The target is a PTS EIIB type-3 domain-containing protein from Erysipelotrichaceae.

Target sequence: MIRIAISCGEGFSSGFLANRLEQEVKDHHLEDRASFIRIPYINLAARQNEVDIAMVMPHIEWKVRADKTQYRIPLYVIPFKVMIKPTVEDYIEDAEDILKLANGKGGRVRFPEEKRTADVTRLCSHRKWLAERSEKQ

Starting minibinder: QRELLRELRELIRRLRREARVAEARGDPDLARFFRRLEREARAMVDRYNEDASDEELERLFDRIIIEILRLSRELQ

All structures and outcomes described here come from a prediction model and may not correspond to real binding.

## Variant 1: E7W/I65F

By the model, E7W/I65F is less likely to bind than the starting design, which remains the incumbent. Binder E7 lies near the like-charged target E61, while I65, on helix 3, nestles among target S13, P58, H59, F80 and M83. The variant cannot be placed reliably. Phenylalanine may overfill that enclosed site, although the tryptophan could also be responsible.

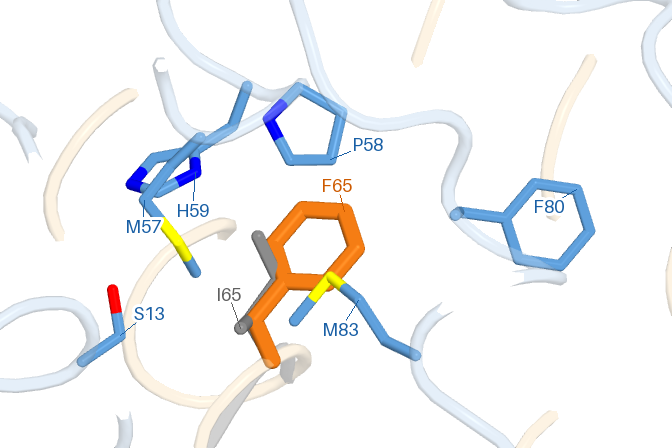
I65F among target S13, H59, F80 and M83, with the old side chain gray, the new one orange and target residues blue. In every panel, a dashed line is a polar contact in that particular model; a bond that most other predictions lack is treated as absent in the text.

## Variant 2: E3W/D62Y

E3W/D62Y makes predicted binding far less likely and is discarded. Binder E3 forms a salt bridge with target R65, and D62 hydrogen-bonds to the target's F12 and S13 backbone and its S13 and H59 side chains. No dependable pose emerges. A compact carboxylate suits such clustered donors, and tyrosine probably cannot replace it, but the mutations are not separated.

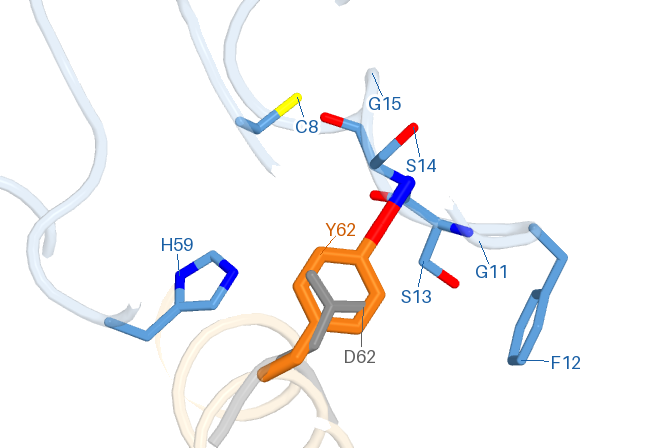
D62Y beside target G11, F12, S13 and H59.

## Variant 3: E7V/L69G

The model finds E7V/L69G far less likely to bind, so the incumbent stands. Binder L69, on helix 3, rests against target F16, L17 and M83. Glycine removes that hydrophobic side chain and tends to destabilize helices, which plausibly outweighs any relief of repulsion at position 7. The pose is too uncertain to confirm this.

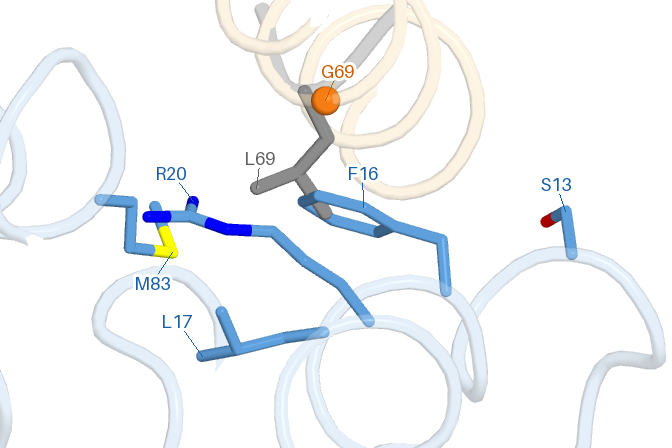
L69G near target F16, L17, R20 and M83.

## Variant 4: L69W

L69W alone is also far less likely to bind in the model and is dropped. With no reliable pose, the explanation is an inference: the space between target F16, L17 and M83 seems to accommodate leucine but not a broad, rigid indole.

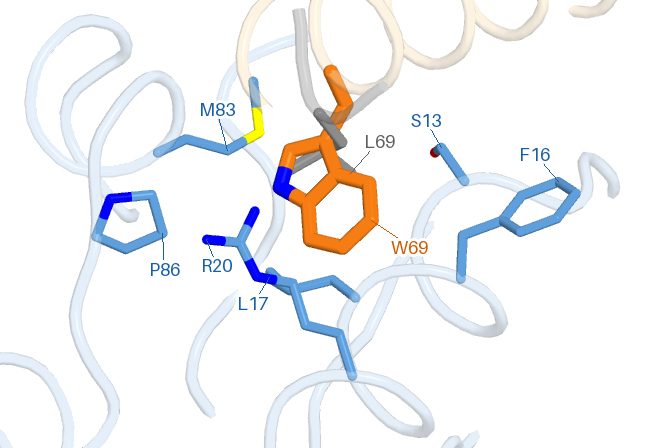
L69W amid target F16, L17, R20 and M83.

## Variant 5: F61Y

F61Y is more likely to bind, by the model, and becomes the incumbent. On helix 3, phenylalanine touches target H59 and F80, whereas tyrosine keeps only H59. Binder I65 also loses F80, and R14 gains target K81. The hydroxyl makes no evident hydrogen bond to the target, so the contacts leave the gain unexplained.

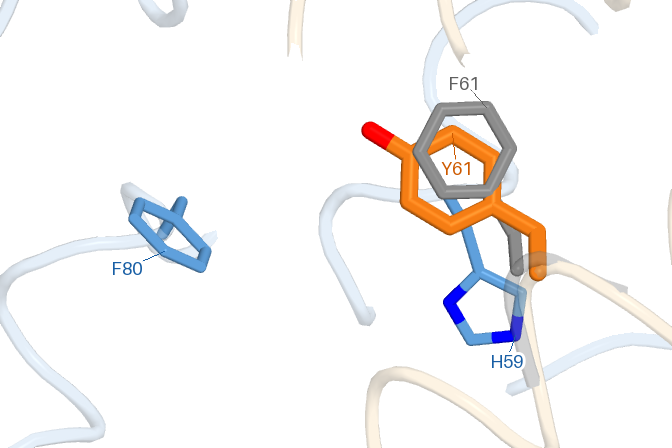
F61Y next to target H59 and F80.

## Variant 6: E18R/Q76M

With E18R/Q76M, modelled binding becomes far less likely, and neither mutation is kept. Binder E18, on helix 1, forms a salt bridge with target K81, while arginine finds no stable partner. Binder R14 also loses its hydrogen bonds to the target backbone. Position 76 only grazes target K85 before and after, so the charge reversal is the more probable cause.

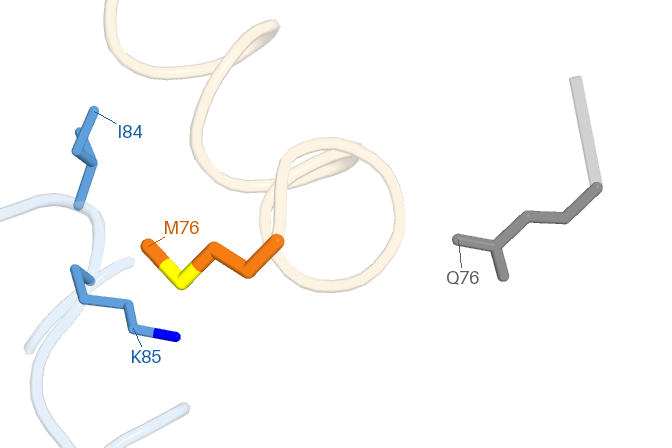
Q76M near target I84 and K85, with the old binder overlaid on the new pose.

## Variant 7: I65S/S72D

I65S/S72D is set aside as far less likely to bind by the model. Binder I65 contacts target S13, H59 and M83, and S72 hydrogen-bonds to target R20 beside I84. The new pose is unresolved. Serine may leave a hydrophobic space unfilled, and aspartate, though complementary to arginine, may sit poorly against I84.

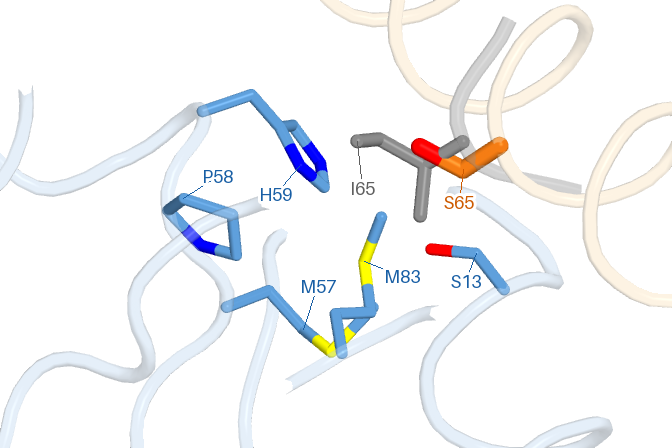
I65S among target S13, H59 and M83.

## Variant 8: L11F/A22E

The model rates L11F/A22E more likely to bind, and both helix 1 mutations are carried forward. Phenylalanine retains leucine's contact with target F80, now as an aromatic pair. Binder A22 has no lasting contact, but glutamate reaches target K81 in a salt bridge. Binder R14 also shifts from K81 to F80. Either mutation could account for the gain.

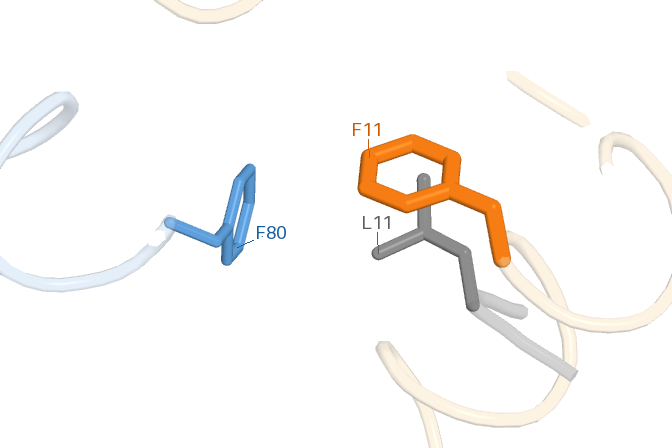
L11F against target F80.

## Variant 9: E18Q/I68V

Predicted binding is less likely for E18Q/I68V, leaving the incumbent in place. Glutamine still meets target K81, but a neutral hydrogen bond replaces the salt bridge. On helix 3, valine keeps target F80 and gives up I84. As with E18R, removing the negative charge may be costly, though it is not tested alone.

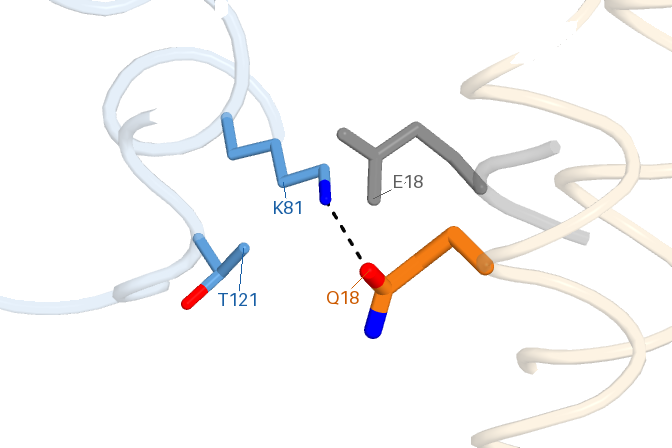
E18Q near target K81 and T121.

## Variant 10: F33M/I66L

F33M/I66L takes over as the incumbent, being more likely to bind according to the model. On helix 2, F33 only brushes target I84, whereas flexible methionine settles against it. On helix 3, leucine keeps target S13 and exchanges F12 for F16. Both mutations preserve hydrophobicity, suggesting that improved shape at one or both sites is responsible.

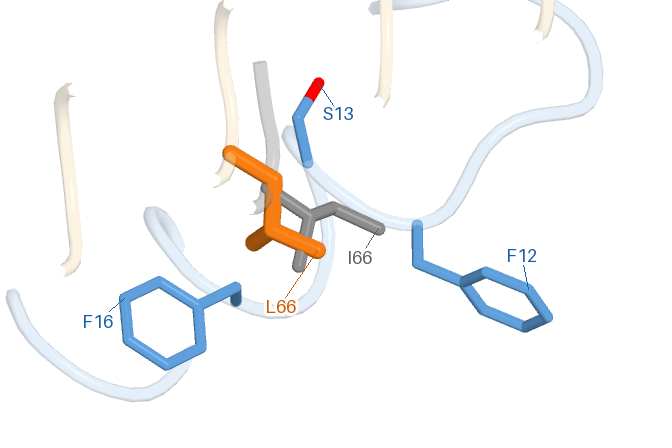
I66L beside target F12, S13 and F16.

## Variant 11: L4V/I68V

L4V/I68V raises the modelled likelihood of binding and is adopted. Binder position 4 stays against target W62. Isoleucine 68 now only skims target F80 and I84, while the shorter valine sits against F80, perhaps fitting better. Its presence here points to E18Q as the liability in variant 9, although the partner mutation and background differ.

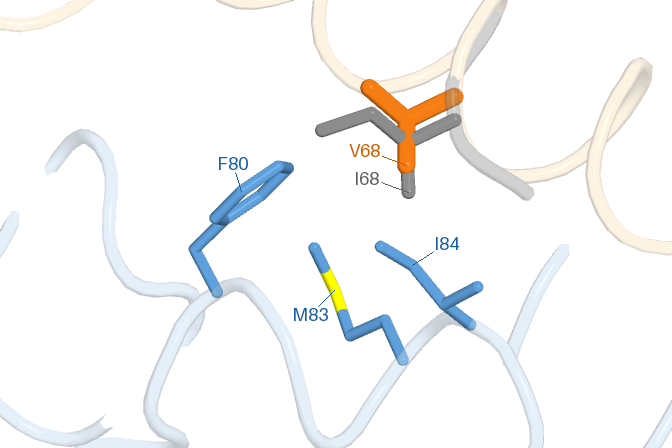
I68V near target F80, M83 and I84.

## Variant 12: R14Y

By the model, R14Y is less likely to bind and is not retained. Binder R14, on helix 1, lies against target F80 and hydrogen-bonds to the backbone of A118 and V120. Tyrosine touches F80 and A118 but loses those bonds. Binder R17 picks up the A118 backbone, apparently without compensating.

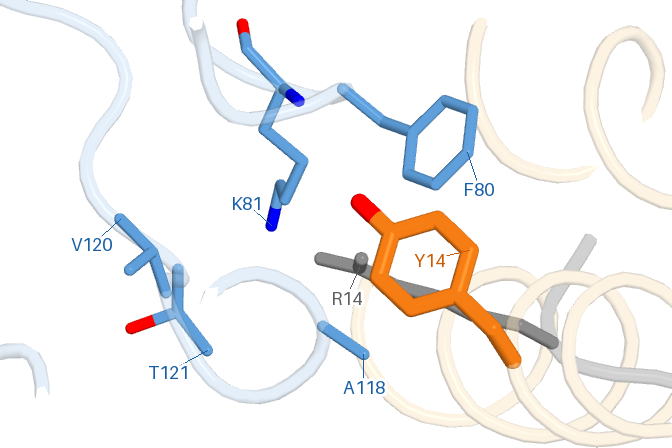
R14Y among target F80, K81, A118 and V120.

## Variant 13: L30D/I65V

L30D/I65V is about as likely to bind as the incumbent in the model, and does not replace it. On helix 2, position 30 trades contact with target L123 for a salt bridge to K85, but binder D27 loses its own bridge to that lysine, so these changes may cancel. Valine 65 preserves isoleucine's contacts with target S13, H59 and M83.

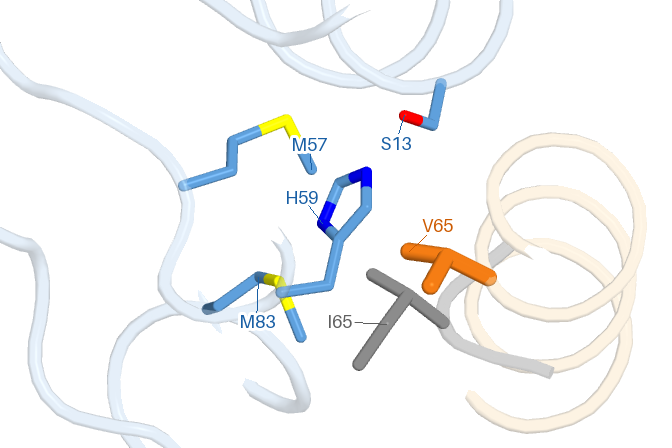
I65V among target S13, H59 and M83.

## Variant 14: R14F/I65V

The model judges R14F/I65V less likely to bind, and the incumbent holds. Phenylalanine lies against target F80 and K81 but cannot donate hydrogen bonds to the A118 and V120 backbone. Valine again keeps its neighbours. Together with R14Y, this suggests that a ring cannot substitute for arginine's guanidinium group.

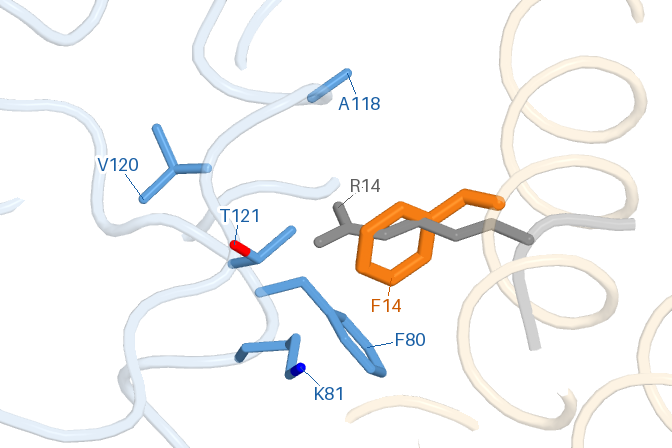
R14F near target F80, K81, A118 and V120.

## Variant 15: I65V/S72N

For I65V/S72N, binding is predicted to be far less likely, and the pair is rejected. Asparagine keeps serine's contacts with target R20 and I84 and adds a hydrogen bond to the I84 backbone. However, binder V65 and L66 both lose target S13. Since I65V appears tolerated in variant 13, the larger residue at 72 may displace helix 3.

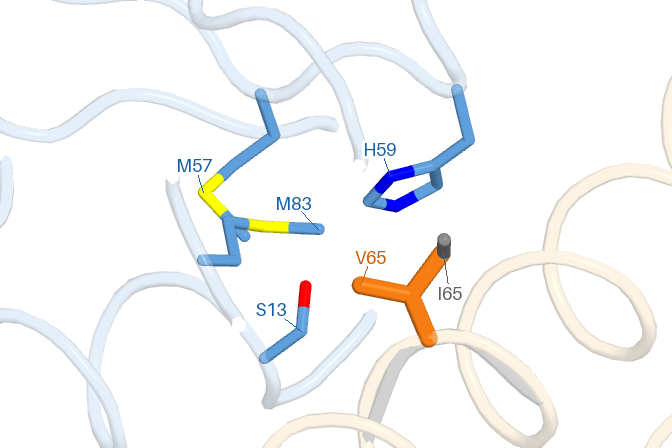
I65V beside target S13, H59 and M83.

## Variant 16: F34N

F34N is far less likely to bind, by the model, and is discarded. Binder F34, on helix 2, covers target F80 and I84, whereas asparagine scarcely reaches I84. Binder R14 also loses its bond to the target V120 backbone. A small polar amide probably leaves this hydrophobic patch poorly covered.

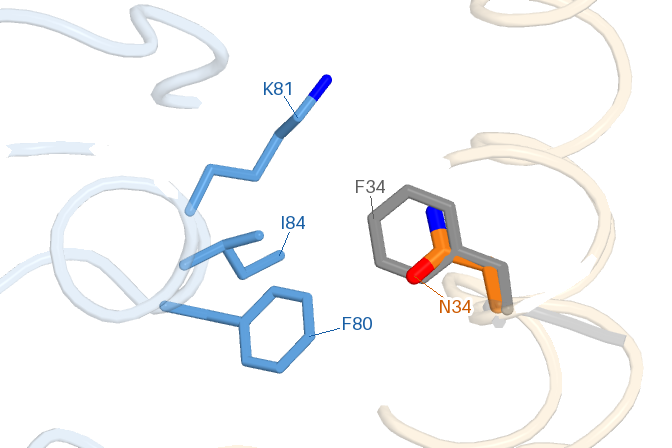
F34N near target F80, K81 and I84.

## The final design and the target's preferences

The best design overall is variant 11, carrying L4V/L11F/A22E/F33M/F61Y/I66L/I68V. By the model, it is far more likely to bind than the starting design, and its interface is predicted with confidence.

Final sequence: QREVLRELREFIRRLRREARVEEARGDPDLARMFRRLEREARAMVDRYNEDASDEELERLYDRIILEVLRLSRELQ

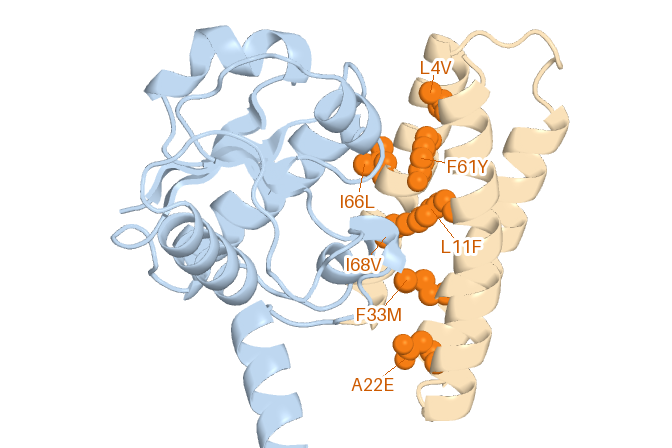
The final complex, with the target pale blue, the binder pale orange and side chains that differ from the start as orange spheres.

The predictions favor hydrophobic side chains of well-matched size. Binder F11, M33, F34 and V68 cover the target's F80 and I84 patch, while I65, L66 and L69 fit along target S13, F16, L17 and M83. Tyrosine is preferred to phenylalanine at binder position 61, beside target H59.

Around this core, the model favors acidic residues at binder positions 18 and 22 facing target K81, arginine at 14 for the target A118 and V120 backbone, aspartate at 62 for target F12, S13 and H59, and a small serine at 72 by target R20. Most of these preferences are inferred from paired mutations.

The clearest changes to avoid, each tested alone, are tryptophan at binder position 69, asparagine at 34 and tyrosine at 14. Paired mutations also caution against glycine at 69, phenylalanine or serine at 65, loss of the negative charge at 18 or 62, and larger polar residues at 72.